# Mutations in a minibinder against a tetratricopeptide repeat-containing protein

The target is a tetratricopeptide repeat-containing protein.

Target sequence: MKKWMFFGALLCLGLGGCATHGCDTSAPGSPCRADYLLYQNDMLQAKLLINERREENYELASALLKRAAKQDATGEAEFYQAVLLIRLGADEHQVNDMLKESADRKYPLAIALLAERTATRDQEKALIYRSQYDELDVAKSGYPSFAQALIVVNKLVARNK

Starting binder sequence: SEDSLSEEEIEELLAFRAELFHKLVEKIRKLNEKDKKKLVKKLEKYAKEELGDNYSFKVKIKGNDPFIILAPGGKKLSDEFKEKMLEIVKDN

This is the structural model for those sequences.
């Protein structure tokens, strides 16, 4: 089974999917469309590099995510940047700040990972993150259940597993 | 690792990828499906000949939407390579 069938290489426009002002991302051949597609391509390639688990490519993956973050309104780019920081053993404050940026945009995997990472230090705050996850309309939006989200994030942050 | 690109080299790679991407988007909307496939083959053939197996370069086009995968093997892309790739898009 091909890997990129699982990465959702779907080139569809979401409602409110353009971060650029006054720019129609649905117009074929327009500069706005090109920029939007480049952002999607940056995200796809970064995720492919992250899943290959070749550490020599993590700097490129990070650069792609930083560029994608300029247009990404979903928090996905910050979440994957946090995954890379965790795999590289970055400082906990740096990791948590990046995850919080992602969670502030309501990215489900970031909220789930914060709930888990906080549970050992501050159970009350971890329950707040869990409540934020429960407030997501996961059944109607295609988001994973909290349990499935934890399985996904734990696999992503594991080093060479 | 010994084959990693510097931060500056990564930024140059990203800039080249963005420029190639924009040129592709502009060009492919003017091409029929046969000519799109011919353009992709020319780009991938030249990239494989010049970069060998150390780079992964692929282009996929779905309708008028291209995707470029460019995974470096730790070698800096020459200005000559970048210019030729853009020229292939311009001329086809």
């Amino acid at each position: 089974m091909k890997k990129w069938m699982f990465f959702g290489a779907l080139l569809c426009l979401g409602l409110g999917g353009c971060a650029t002002h006054g720019c129609d991302t649905s117009a074929p051949g327009s500069p706005c469309r090109a920029d939007y597609l480049l952002y999607q391509n940056d995200m796809l390639q970064a995720k492919l590099l992250i899943n290959e688990r070749r550490e020599e490519n993590y700097e490129l993956a990070s650069a792609l995510l930083k560029r994608a973050a300029k247009q990404d309104a979903t928090g996905e780019a910050e979440f994957y940047q946090a995954v890379l920081l965790i795999r590289l053993g970055a400082d906990e404050h740096q990791v948590n700040d990046m995850l919080k940026e992602s969670a502030d945009r309501k990215y489900p995997l970031a909220i789930a990972l914060l709930a888990e990472r906080t549970a050992t230090r501050d159970q009350e705050k971890a329950l707040i993150y869990r409540s934020q996850y429960d407030e997501l309309d996961v059944a109607k939006s295609g988001y994973p259940s909290f349990a499935q989200a934890l399985i996904v994030v734990n696999k992503l942050v594991a080093r060479n597993k | 690792s010994e084959d990693s690109l510097s931060e500056e080299e990564i930024e140059e790679l990203l800039a080249f990828r963005a420029e190639l991407f924009h040129k592709l988007v502009e060009k492919i909307r003017k091409l029929n499906e046969k000519d799109k496939k011919k353009l992709v083959k020319k780009l991938e053939k030249y990239a494989k000949e010049e970069l060998g197996d150390n780079y992964s370069f692929k282009v996929k086009i779905k309708g008028n939407d291209p995707f470029i995968i460019l995974a470096p093997g730790g070698k800096k892309l020459s200005d000559e390579f970048k210019e030729k790739m853009l020229e292939i898009v311009k001329d086809n």

All structures and binding effects described here are inferred by computation, not observed in experiments.

## K60F

Binder K60, in the first strand, has no stable contact with the target. With phenylalanine there, predicted binding is unchanged. The ring finds no steady partner either, and the starting design remains the current lead.

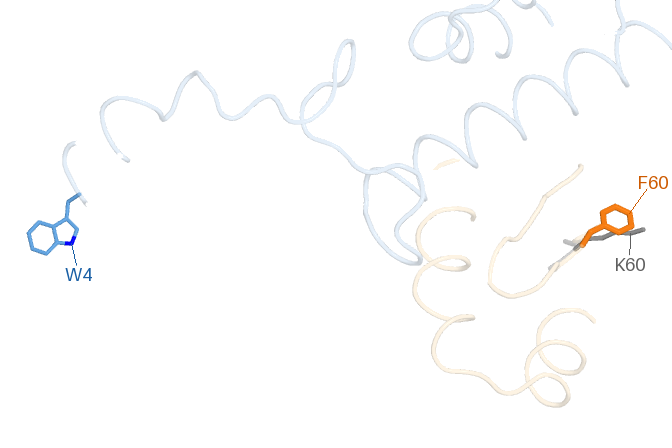
K60F near target W4, with the old side chain gray, the new one orange and target residues blue. Throughout, dashed lines are the polar contacts of just the one model drawn; a bond that most other predictions lack is treated as absent in the text.

## I69S

Binder I69, in the second strand, only grazes target Q45 and L48. The serine candidate ranks about level and is not kept. S69 brushes Q45, and binder L13 loses contact with target L60, apparently at little cost.

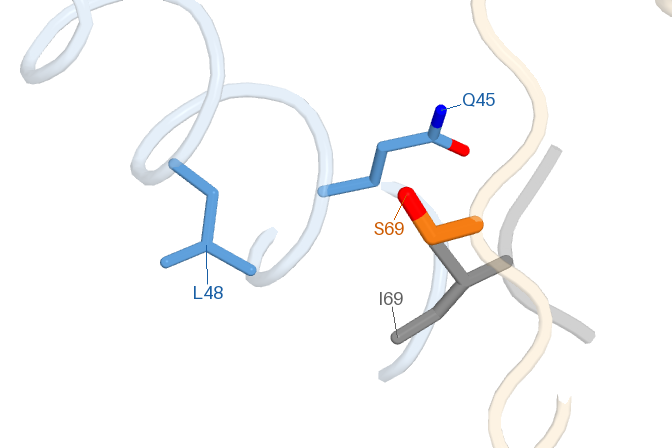
I69S with target Q45 and L48.

## L14M, R17Y and A18Q

In the binder's first helix, L14 rests against target A63, L64 and R67, while A18 skims L38 and R67. Binder R17 hydrogen-bonds to target N41 and Q45 and forms a salt bridge with D42, but lies near the like charge of R67.

This candidate is more likely to bind, by the model, and becomes the current lead. M14 preserves the leucine's contacts, Y17 bonds to N41 and Q45 without the salt bridge, and Q18 reaches L38. Binder I69 also settles against target L48. Relieved charge repulsion and fuller packing may both help, but no mutation can be credited individually.

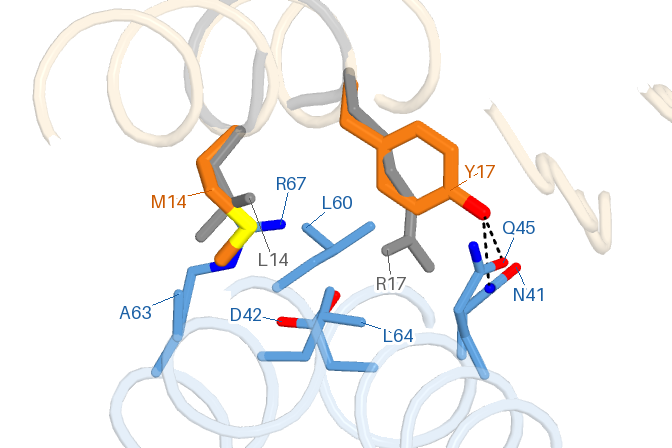
R17Y and L14M with target N41, D42, Q45, L60, A63, L64 and R67.

## D65Y

Binder D65, in the second strand, forms a salt bridge with target R33 and touches L37. Tyrosine is expected to reduce affinity, so aspartate stays. Y65 still meets L37 but offers R33 only a hydrogen bond. A bulky ring may suit this spot poorly, with the lost charge pairing perhaps adding to the cost.

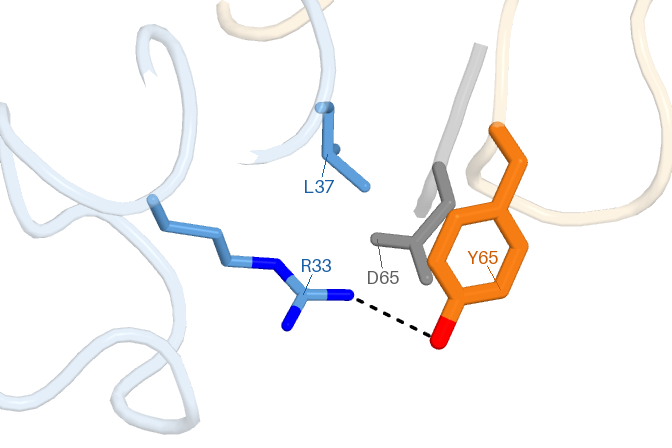
D65Y with target R33 and L37.

## H22Y

Binder H22, in the first helix, contacts target A34 and hydrogen-bonds to D35. With tyrosine, predicted binding is improved, and the mutation is carried forward. Y22 retains both interactions and adds L38, although binder I10 slips off target L60. The larger ring probably covers more nonpolar surface while still offering D35 a hydrogen-bond donor.

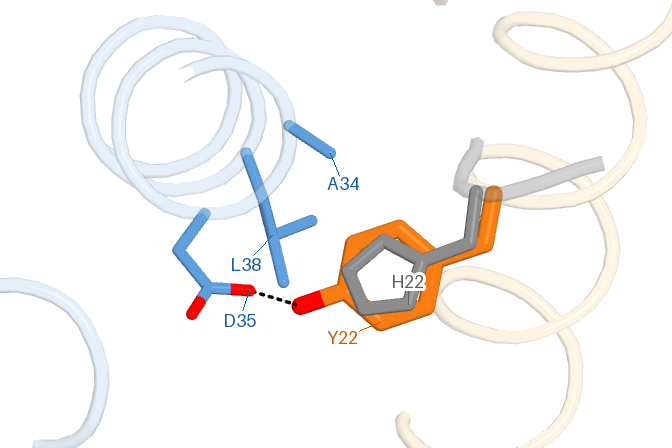
H22Y with target A34, D35 and L38.

## I69V

Binder I69 now lies against target L48. The valine candidate scores on a par with the current lead, which stands. V69 also reaches L48, so the extra carbon of isoleucine seems dispensable.

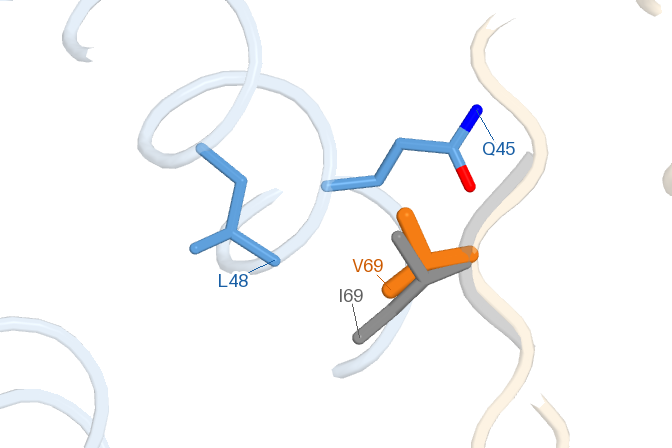
I69V with target Q45 and L48, the old binder superimposed on the new pose.

## I69S in the current lead

Serine again replaces binder I69, this time starting from its contact with target L48. Predicted binding is unchanged, and isoleucine is retained. S69 gives up L48 and only skims Q45, which binder F67 now contacts. Together, the variants suggest that this side chain contributes little.

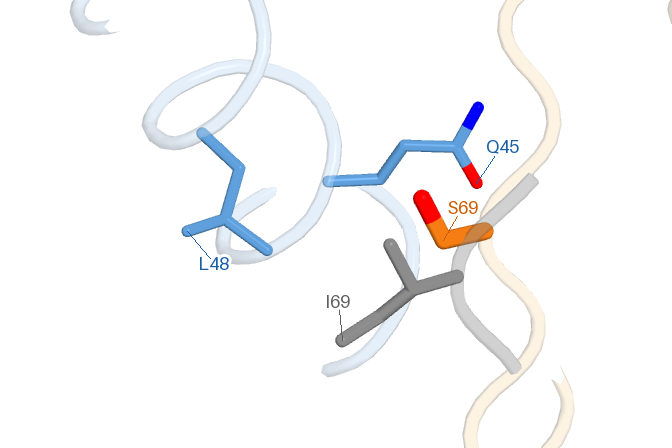
I69S with target Q45 and L48.

## Y17F, R29K, D65N and I68V

Here binder Y17 hydrogen-bonds to target N41 and touches L64, R29 meets G29, D65 pairs with R33, and the I68 backbone bonds to N41. The candidate ranks neither higher nor lower and is set aside.

F17 loses the hydrogen bond, while K29 and V68 preserve their predecessors' contacts. N65 keeps L37 and hydrogen-bonds to R33. Unless the mutations offset one another, charge at position 65 is not essential, which points toward bulk as the difficulty with tyrosine.

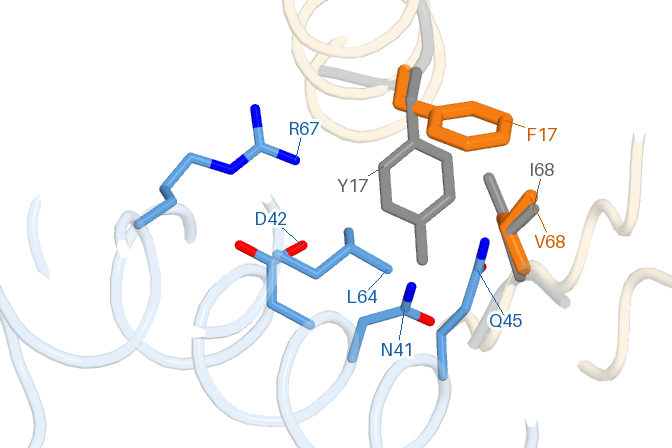
Y17F and I68V with target N41, D42, Q45, L64 and R67.

## G74I

Binder G74, in a loop, lies at the fringe of target E56 and N57. Isoleucine leaves predicted binding unchanged and is not adopted. I74 contacts target L60, as do binder I10 and M14, but binder P72 loses L60 and Y17 loses L64. The gains and losses may simply cancel.

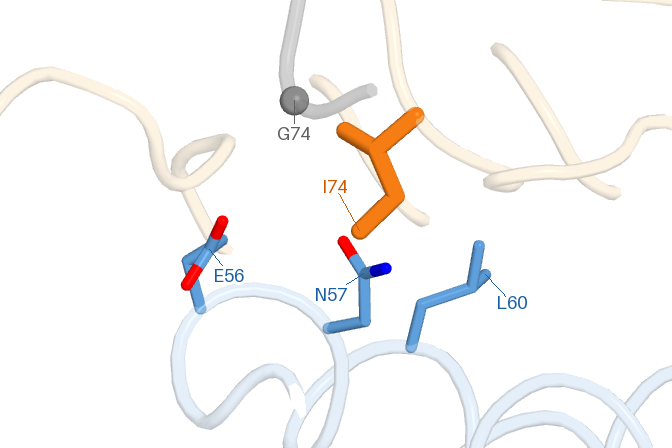
G74I with target E56, N57 and L60, the old binder superimposed on the new pose.

## M14Q

Binder M14 sits against target A63, L64 and R67, with a backbone hydrogen bond to R67. The glutamine candidate scores below the current lead and is dropped. Q14 keeps that bond and adds one to the A63 backbone, yet no longer packs against L64 or R67. A polar amide is probably a poor substitute for leucine or methionine on this nonpolar patch.

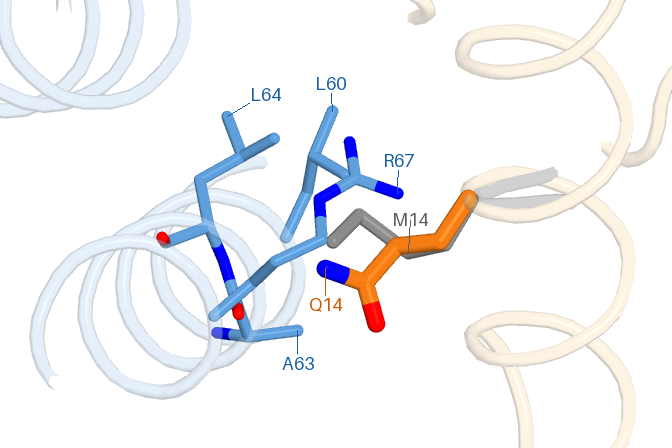
M14Q with target L60, A63, L64 and R67.

## L13F, R29E, A71L and P72T

Binder L13 in the first helix and P72 in a loop both touch target L60. Binder R29 meets target G29, and A71, in the second strand, grazes L49 and E52. Together the mutations are expected to enhance affinity, and the candidate becomes the current lead.

F13 holds L60, L71 reaches L49, and T72 only brushes N57. E29 contacts P28, bonds to the G29 backbone and forms a salt bridge with R33. Elsewhere, binder S4, I10 and N64 gain contacts, while F67 leaves target N41. Complementary charge and added nonpolar contact are plausible causes, though neither is isolated.

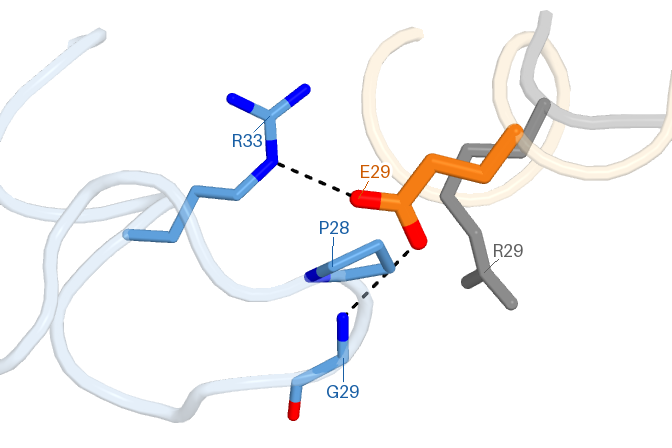
R29E with target P28, G29 and R33.

## D3E, F21H, L70F and T72P

Binder D3 and T72 sit at the edges of target E56 and N57, respectively. F21, in the first helix, covers target L37, L38 and N41, and the L70 backbone bonds to Q45. This candidate ranks level with the current lead, which is retained.

H21 keeps the ring's contacts and adds a hydrogen bond to N41, while the P72 backbone bonds to N57. E3 and F70 behave like their predecessors. The added bonds bring no evident net benefit.

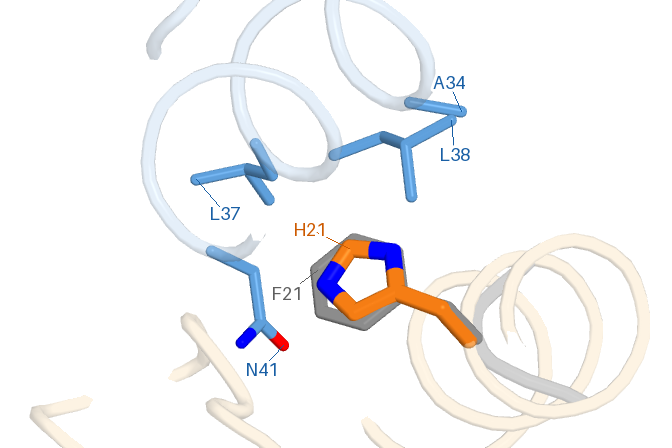
F21H with target A34, L37, L38 and N41.

## D3S, Y17M, D65E and L70I

Binder D3 skims target E56, Y17 bonds to N41 and Q45, D65 pairs with R33, and L70 bonds to Q45 through its backbone. Predicted binding is unchanged, and none of the mutations is kept.

S3 remains peripheral, M17 loses the hydrogen bonds, and E65 touches L37 without the salt bridge. I70 preserves the backbone bond, which needs no particular side chain. The contacts do not explain why the polar losses cost so little.

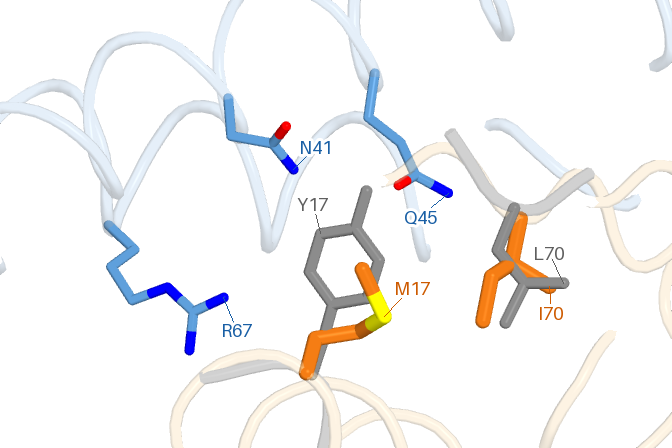
Y17M and L70I with target N41, Q45 and R67, the old binder superimposed on the new pose.

## L5K, Y22I and F67H

Binder L5 lightly touches target E56 and E59, as F67 does N41 and L44. Binder Y22 engages target A34, D35 and L38. The candidate is less likely to bind, by the model, and is discarded.

K5 has no steady partner, H67 remains marginal, and I22 keeps only A34. Binder S4 and Y17 also lose packing contacts. Removing the tyrosine is a plausible cause, consistent with H22Y, but the other mutations may contribute.

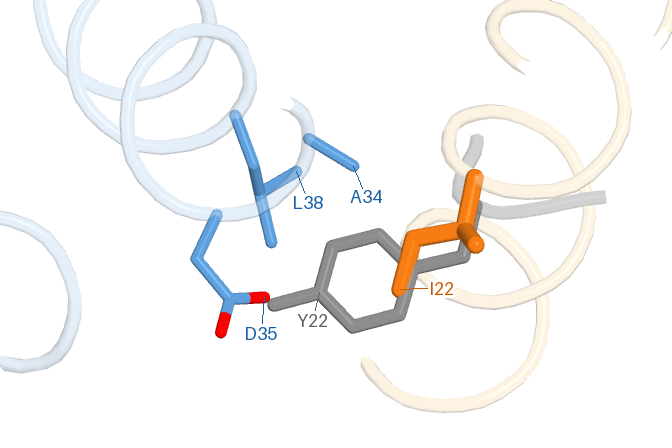
Y22I with target A34, D35 and L38.

## F21V

Binder F21 spans target L37, L38 and N41. The valine candidate ranks higher and becomes the current lead. V21 gives up L37, but binder Y17 now lies against target N41 and bonds to its backbone, and the binder's P66 backbone also bonds to N41. Y17 loses its bond to target Q45, and I69 its contact with L44. The smaller side chain may let neighbors close around N41, which neither phenylalanine nor histidine seems to allow as well.

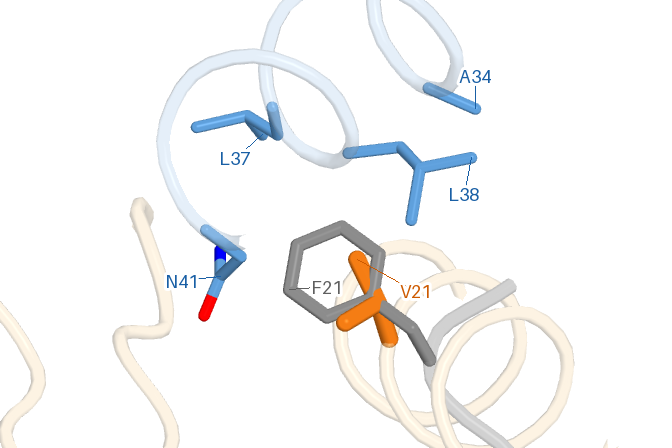
F21V with target A34, L37, L38 and N41.

## The final design

The best design carries L13F, L14M, R17Y, A18Q, F21V, H22Y, R29E, A71L and P72T. It ranks far higher than the starting binder, and its interface is predicted with confidence.

Final binder sequence: SEDSLSEEEIEEFMAFYQELVYKLVEKIEKLNEKDKKKLVKKLEKYAKEELGDNYSFKVKIKGNDPFIILLTGGKKLSDEFKEKMLEIVKDN

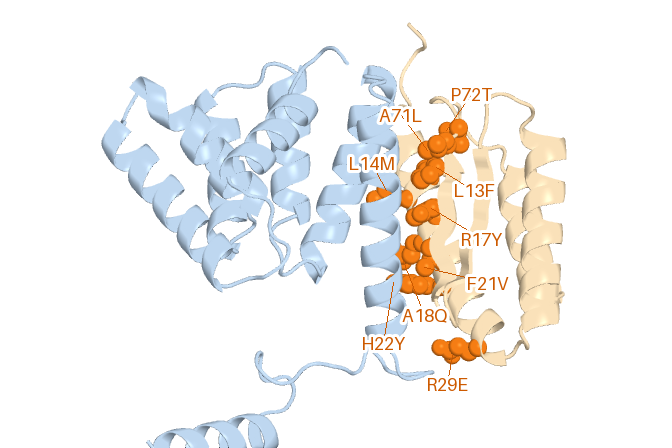
The final complex, with the target pale blue, the binder pale orange and side chains that differ from the start as orange spheres.

## What the target wants from a binder

The predictions favor a helix and a strand meeting around target N41. Along the binder's helix, they favor nonpolar residues at 10, 13 and 14 against target L60, A63 and L64, a compact valine at 21, and tyrosine at 22 to cover A34 and L38 while bonding to D35. Binder Y17, Q18, E29 and L71 fit the modelled interface, but each arrives with other mutations, and position 17 appears to tolerate alternatives.

The binder's strand holds target N41 and Q45 through backbone bonds at 66, 68 and 70, and its side chains at 68 to 70 seem permissive. Near target R33, aspartate is a suitable choice at 65, although its salt bridge appears dispensable. The predictions argue against glutamine at 14, tyrosine at 65, phenylalanine at 21 and, less certainly, isoleucine at 22.